The target was the plasmid stabilization system protein from the Rhizobium/Agrobacterium group.

Target sequence: MSYRLQYTHEFYEDFERYYGNLAEIDLQLAERVFDAMQKAMKVLEDFPFAGRRAAAENAFARELLVPFGSSGYILLYEVEDSETVTILAVRHQREDDYH

Starting minibinder sequence: MTQRERIRAIIERARRYLRLLIENDADPFTIAILDMALQLLEGVVENGEPLPEKKIRTAMRMALYAAGLLERELRAQQ

Modelled complex:
Amino acid sequence: MSYRLQYTHEFYEDFERYYGNLAEIDLQLAERVFDAMQKAMKVLEDFPFAGRRAAAENAFARELLVPFGSSGYILLYEVEDSETVTILAVRHQREDDYH
Amino acid sequence: MTQRERIRAIIERARRYLRLLIENDADPFTIAILDMALQLLEGVVENGEPLPEKKIRTAMRMALYAAGLLERELRAQQ
């Protein structure tokens, strides 16, 4: 059973910025981040609770680490119901910032 | 060619790619990204405001990459 993912405008703007910045450096890096993000979405389709809860005050928000090179991205999302995940935002994150 | 005309041409190409992705049941994330990129470009055209060159380049690069993913998926099915 797979969840349906839906995406906010905020997530798109975040991803576009990172994709675009990488593409200005090296187009293959941009393609790799697209692939990494695509794989992360497939994980959430099958395992919507794979991410950790983001903050105590927001019990519904979760974060999934998306590894990329020596660092990664943090994907912020919510499980809306038994069939739907909403992807809310993404930010670049050093692993050391999440203990 | 004016910026508006260039953006319209980009939208027409990206719409063709989006149709192909949907018709071939391509990856839902890829479809969503392309669809949202198109909505941004269409909004700019409707308002008449210039779009930063970097956003145009980024939208086109994502559209071209999405087309390549479709081709790889179709070949893997054969």
């Amino acid at each position: 059973m797979s969840y349906r993912l839906q995406y906010t405008h905020e997530f798109y703007e975040d991803f576009e910025r990172y994709y675009g910045n990488l593409a200005e450096i090296d187009l293959q890096l941009a393609e790799r981040v697209f692939d990494a993000m695509q794989k992360a979405m497939k994980v959430l389709e099958d395992f919507p609770f794979a991410g950790r809860r983001a903050a105590a005050e927001n019990a519904f928000a979760r974060e999934l680490l998306v590894p990329f090179g020596s660092s990664g991205y943090i994907l912020l999302y919510e499980v809306e119901d038994s069939e739907t995940v909403t992807i809310l935002a993404v930010r670049h994150q050093r692993e050391d910032d999440y203990h | 060619m004016t910026q508006r005309e260039r953006i319209r041409a980009i939208i027409e190409r990206a719409r063709r790619y989006l149709r192909l992705l949907i018709e071939n049941d391509a990856d839902p994330f890829t479809i969503a990204i392309l669809d949202m990129a198109l909505q941004l470009l269409e909004g700019v055209v409707e308002n008449g405001e210039p779009l930063p060159e970097k956003k145009i380049r980024t939208a086109m690069r994502m559209a071209l990459y999405a087309a390549g993913l479709l081709e790889r998926e179709l070949r893997a099915q054969q």

The structures and effects on binding described here were computed by a structure prediction model, so they are presumably sensible estimates, but none was measured.

The first candidate carried R61Y, in the binder's third helix, where the arginine formed a salt bridge with the target's E24 and lay against its A23 and L27. Predicted affinity hardly moved, and the starting design remained the baseline. The tyrosine kept only the contact with L27, while the binder's K54 picked up a salt bridge to E24, which may have made up for the lost one.

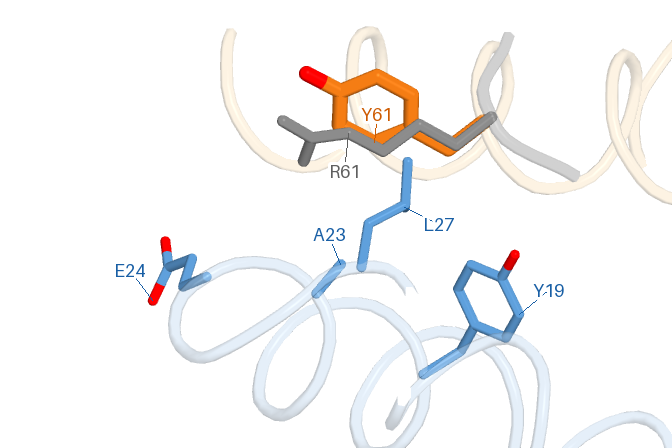
R61Y beside target residues Y19, A23, E24 and L27, with the old side chain in gray, the new one in orange and the target's residues in blue. In every panel, a dashed line is a polar contact in that particular model; the text goes by what most predictions agree on, which may be fewer bonds.

One turn along the same helix came Y65F. The binder's tyrosine rested on the target's E31, F34 and D35 and hydrogen bonded to D35. Removing its hydroxyl left predicted affinity about the same, and the swap was not kept. Phenylalanine still touched E31 and F34 but let go of D35, suggesting that this hydrogen bond was worth little.

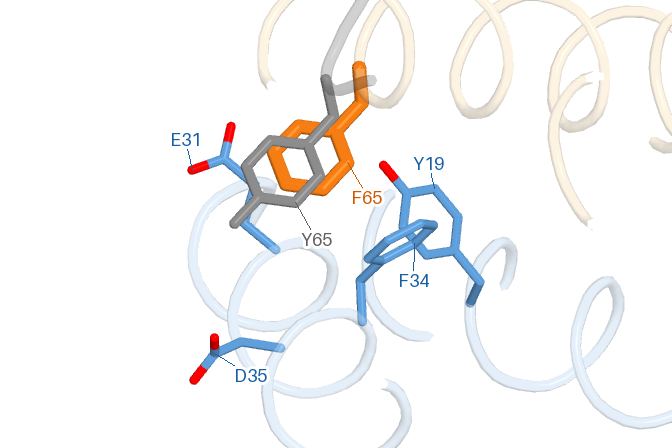
Y65F with the target's Y19, E31, F34 and D35.

In the binder's second helix, F29I replaced a ring that sat among the target's Y7, F11, F15, F34, M37, Q38 and M41. Predicted affinity decreased sharply, so the phenylalanine stayed. Isoleucine held on to much of this largely hydrophobic pocket but no longer reached F15 or F34. A shorter, branched side chain probably could not fill the space or meet those aromatic rings as phenylalanine did.

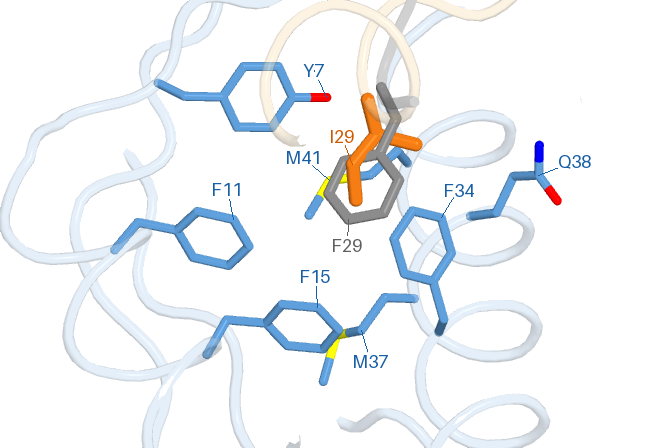
F29I among the target's Y7, F11, F15, F34, M37, Q38 and M41.

The next candidate, Y65N, put a small amide in place of the binder tyrosine that lay on the target's E31, F34 and D35. Predicted affinity increased, and this design became the baseline. Asparagine gave up E31 and D35, stayed against F34, and both touched and hydrogen bonded to the target's Y19. The binder's neighboring A66 also came into contact with F34. Since phenylalanine had made no difference here, the gain plausibly came from the new polar partner and the closer fit that a smaller residue allowed.

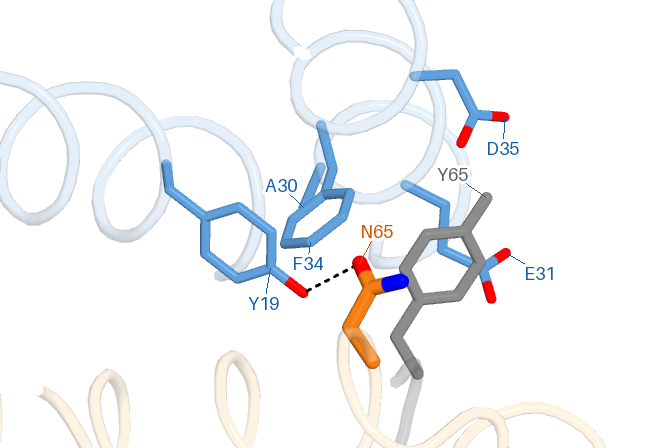
Y65N with the target's Y19, A30, E31, F34 and D35.

On that background, F29L tried leucine in the pocket where the binder's phenylalanine met the target's aromatic residues and methionines. The result was a decrease in predicted affinity, and the swap was dropped. Like isoleucine, leucine missed the target's F15 and F34. Among other shifts, the binder's N65 lost its hold on the target's Y19. Taken together, the two aliphatic swaps suggested that this pocket needed the reach and flat shape of a ring as well as hydrophobicity.

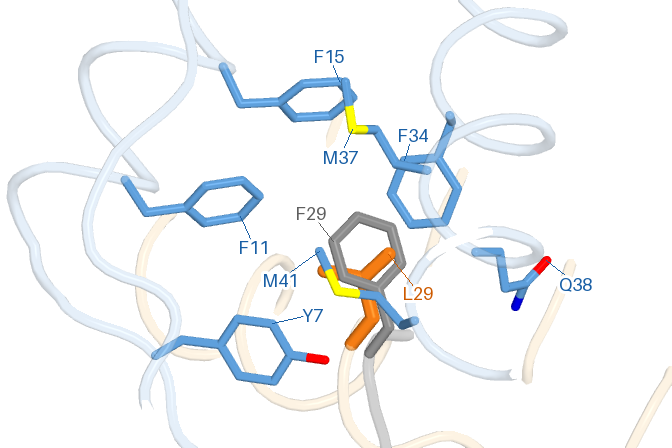
F29L surrounded by the target's Y7, F11, F15, F34, M37, Q38 and M41.

D27H changed the loop leading into the binder's second helix. The aspartate touched and hydrogen bonded to the target's Q38, and it sat near the like charge of the target's E45. With histidine there, predicted affinity decreased, and the baseline stood. The new side chain lay against Q38, K42 and E45 on the target, and its hydrogen bond went to E45 instead of Q38. Losing the bond to Q38, or fitting a ring into this loop, may have cost more than easing the repulsion gained.

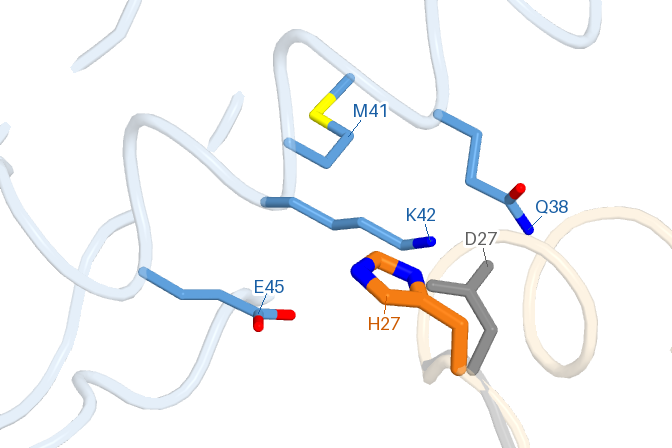
D27H near the target's Q38, M41, K42 and E45.

Next door, P28F replaced a proline at the start of the binder's second helix that only grazed the target's E45. This candidate showed a decrease in predicted affinity and was set aside. The phenylalanine found no lasting partner on the target, so the contacts offered little explanation. Proline often suits the first turn of a helix, and it may have helped position the binder's D27 and F29.

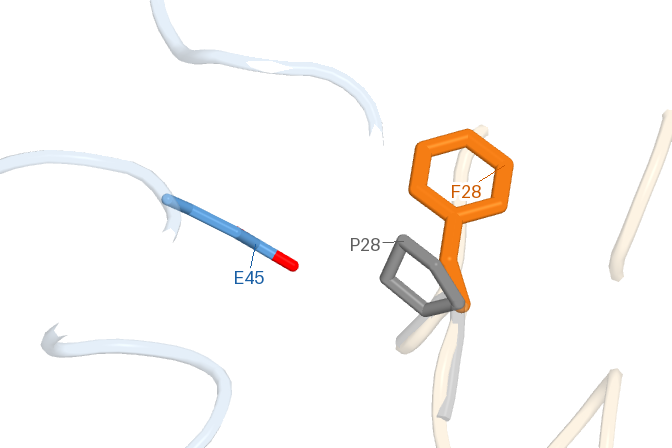
P28F with the target's E45.

Farther along the second helix, M36Y exchanged a methionine that leaned on the target's Y12. The swap increased predicted affinity and joined Y65N in the baseline. Tyrosine kept the Y12 contact and extended to the target's E16, touching it and forming a hydrogen bond. Nearby contacts rearranged too, with the binder's A32 meeting Y12 as its M62 left that residue. A broad aromatic side chain probably covered this part of the target helix better, though the hydrogen bond's share was unclear.

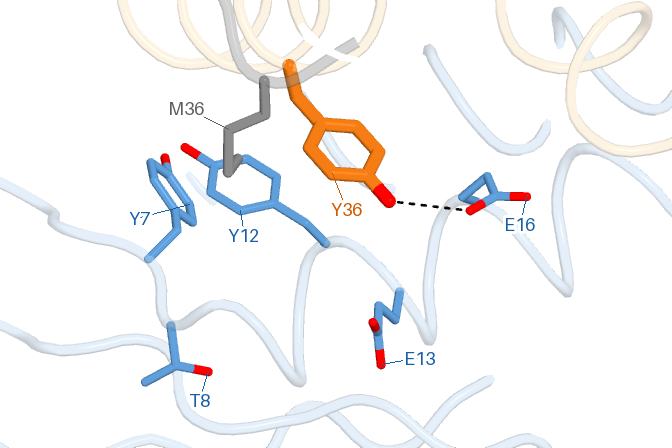
M36Y alongside the target's Y7, T8, Y12, E13 and E16.

R4E reversed a charge in the binder's first helix, at a position with no stable contact with the target. Predicted affinity was essentially unchanged, and the arginine was retained. The glutamate did not engage the target either, and was presumably too distant for its charge to matter.

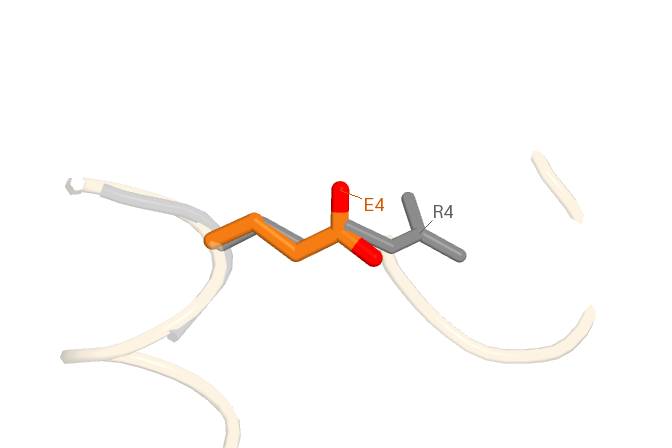
R4E, with no target residue near enough to be shown.

Back in the loop, D27Q replaced an aspartate that, in the current baseline, hydrogen bonded to the target's Q38 and formed a salt bridge with its K42. There was no appreciable change in predicted affinity, so the baseline stayed. Glutamine lost the salt bridge but kept the bond to Q38, and the binder's T30 also bonded to that residue. Set beside the histidine result, this suggested that hydrogen bonding to Q38 mattered more than a negative charge.

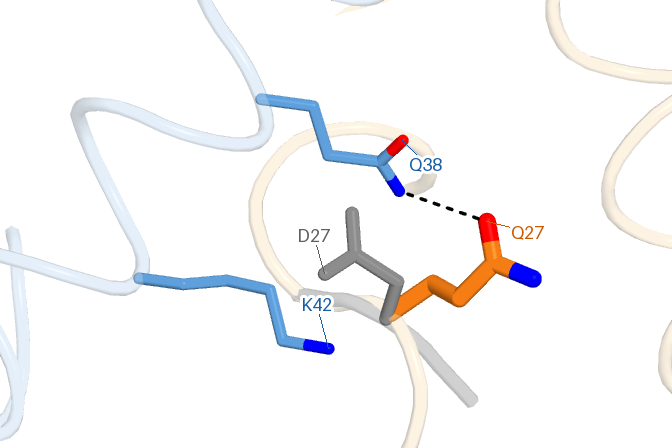
D27Q next to the target's Q38 and K42.

Another candidate, E49V, altered a glutamate in the loop between the binder's second and third helices, where it had no regular partner on the target. Predicted affinity held level, and the swap was not carried forward. Valine likewise stayed clear of the interface, which probably explained the indifference.

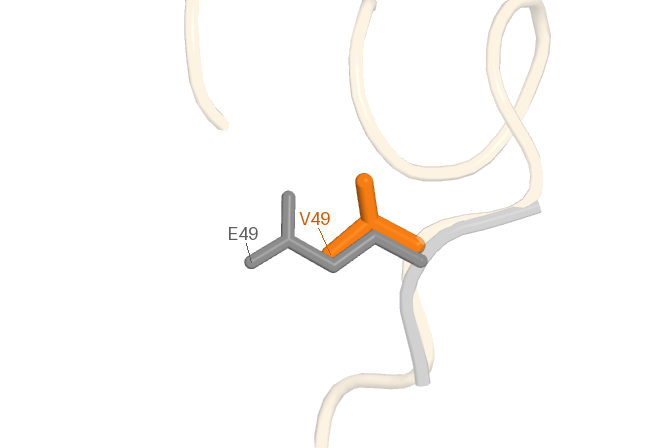
E49V, with no target residue within drawing distance.

R61Y was then tried on the updated baseline. Here the binder's arginine paired with the target's E24, touched its L27 and made a backbone hydrogen bond with its Y19. Once again predicted affinity stayed about where it was, and arginine remained. Tyrosine preserved the backbone bond and lay against the target's Y19, A23 and L27, so added packing may have offset the missing salt bridge.

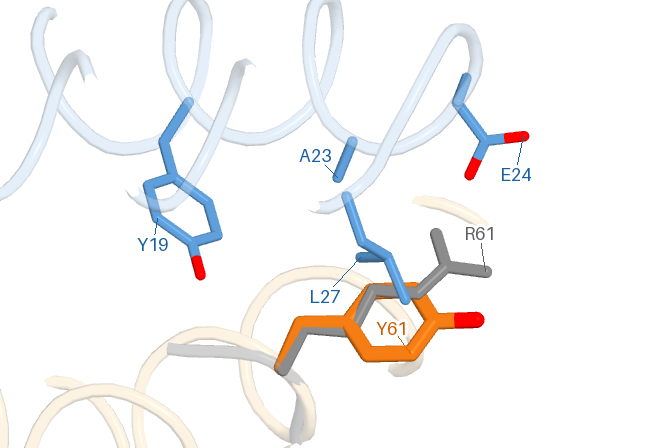
R61Y with the target's Y19, A23, E24 and L27.

K54R, in the binder's third helix, replaced a lysine that hydrogen bonded to the target's N21. This made little difference to predicted affinity and was not adopted. Arginine formed the same bond, as might be expected of another long, positive side chain. The binder's Y36 lost its hydrogen bond to the target's E16 in this model, a hint that the bond was dispensable.

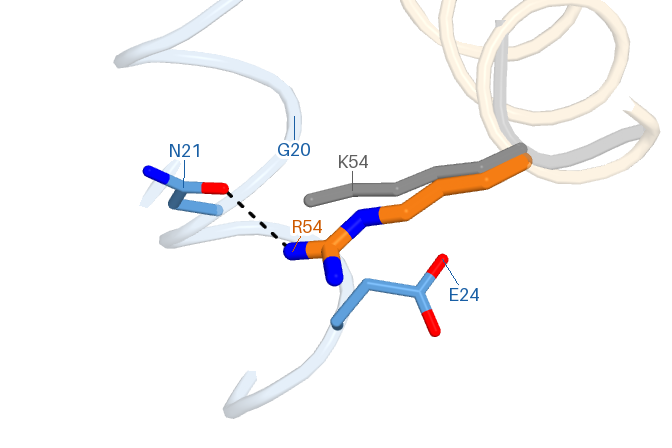
K54R beside the target's G20, N21 and E24.

With M62Y, a ring took the place of a third-helix methionine nestled against the target's F15, E16 and Y19. Predicted affinity decreased, and the methionine was kept. Tyrosine touched the target's F15, Y19 and F34 and hydrogen bonded to the backbone of E16. Elsewhere, however, the binder's T30 came away from F34, its A32 left the target's Y12, and its R61 lost the backbone bond with Y19. The rigid ring may have crowded a spot that flexible methionine fitted easily.

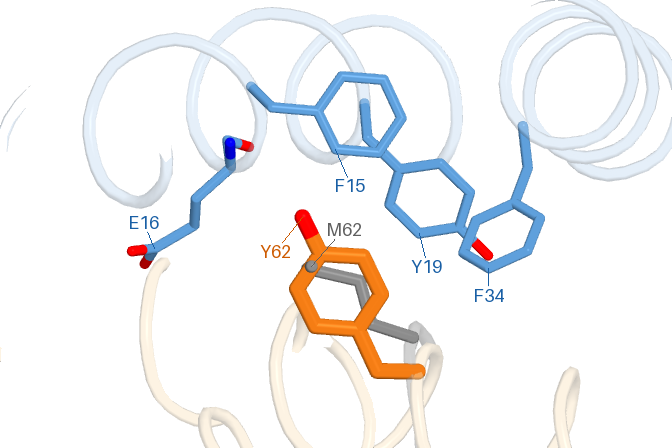
M62Y among the target's F15, E16, Y19 and F34.

Y36W enlarged the binder's aromatic residue that lay across the target's Y12 and E16 and hydrogen bonded to the latter. Predicted affinity was comparable to that of the baseline, which kept its tyrosine. Tryptophan covered the same target residues without the hydrogen bond. That supported the idea that aromatic packing accounted for most of the advantage over methionine.

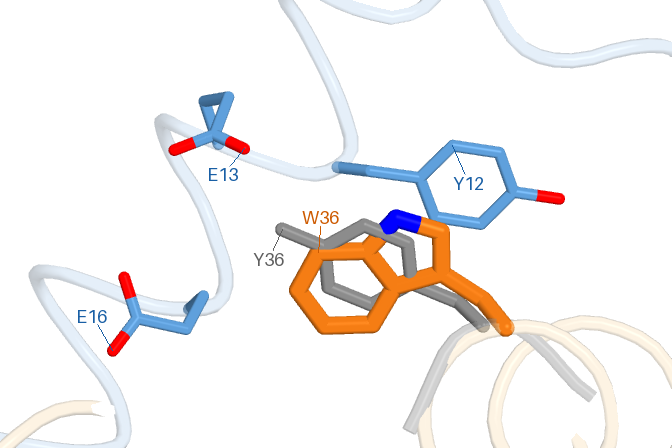
Y36W with the target's Y12, E13 and E16.

L21G removed a side chain from the binder's first helix, where leucine had no persistent contact with the target. Predicted affinity increased, making this candidate the new baseline. Glycine made no such contact either, and the rest of the interface was unchanged, so the contacts did not explain the gain. A subtle adjustment in how the binder's helices sat together was one possibility, although glycine usually makes a helix less stable.

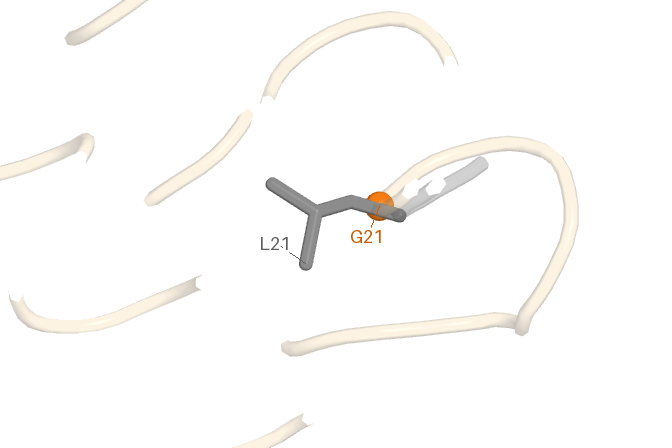
L21G, with no target residue close enough to appear.

The best design overall combined Y65N, M36Y and L21G. Its predicted affinity was far higher than that of the starting design, and its interface was modelled with confidence.

Final sequence: MTQRERIRAIIERARRYLRLGIENDADPFTIAILDYALQLLEGVVENGEPLPEKKIRTAMRMALNAAGLLERELRAQQ

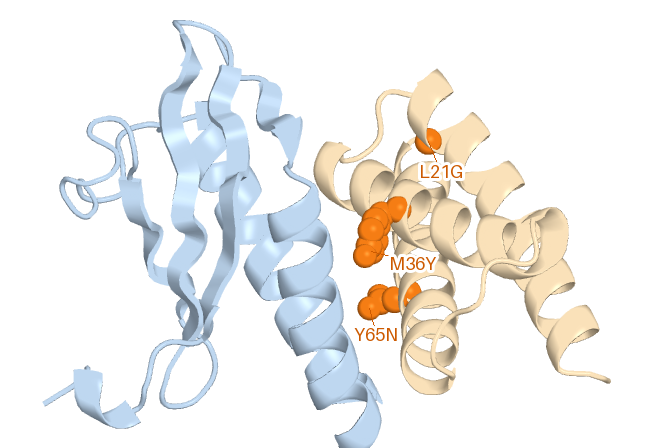
The whole final complex, with the target in pale blue, the binder in pale orange and the changes L21G, M36Y and Y65N as orange spheres.

The predictions favored a binder that laid its second and third helices over the target's aromatic surface. At binder position 29 they preferred phenylalanine, which reached the target's F15 and F34, with the binder's I33 packed alongside. Position 36 did best with a large aromatic residue, tyrosine or tryptophan, across the target's Y12 and E16. Position 62 suited a flexible methionine, and position 65 a small polar asparagine able to hydrogen bond to the target's Y19. At position 27, aspartate and glutamine both served, each bonding to the target's Q38. Away from the interface, glycine was favored over leucine at position 21 for reasons that remained unclear.

The swaps tried at binder positions 54 and 61, along the polar edge, were tolerated, as were those at the remote positions 4 and 49. The changes to avoid, according to the predictions, were isoleucine or leucine at 29, histidine at 27, phenylalanine in place of the proline at 28, and tyrosine at 62.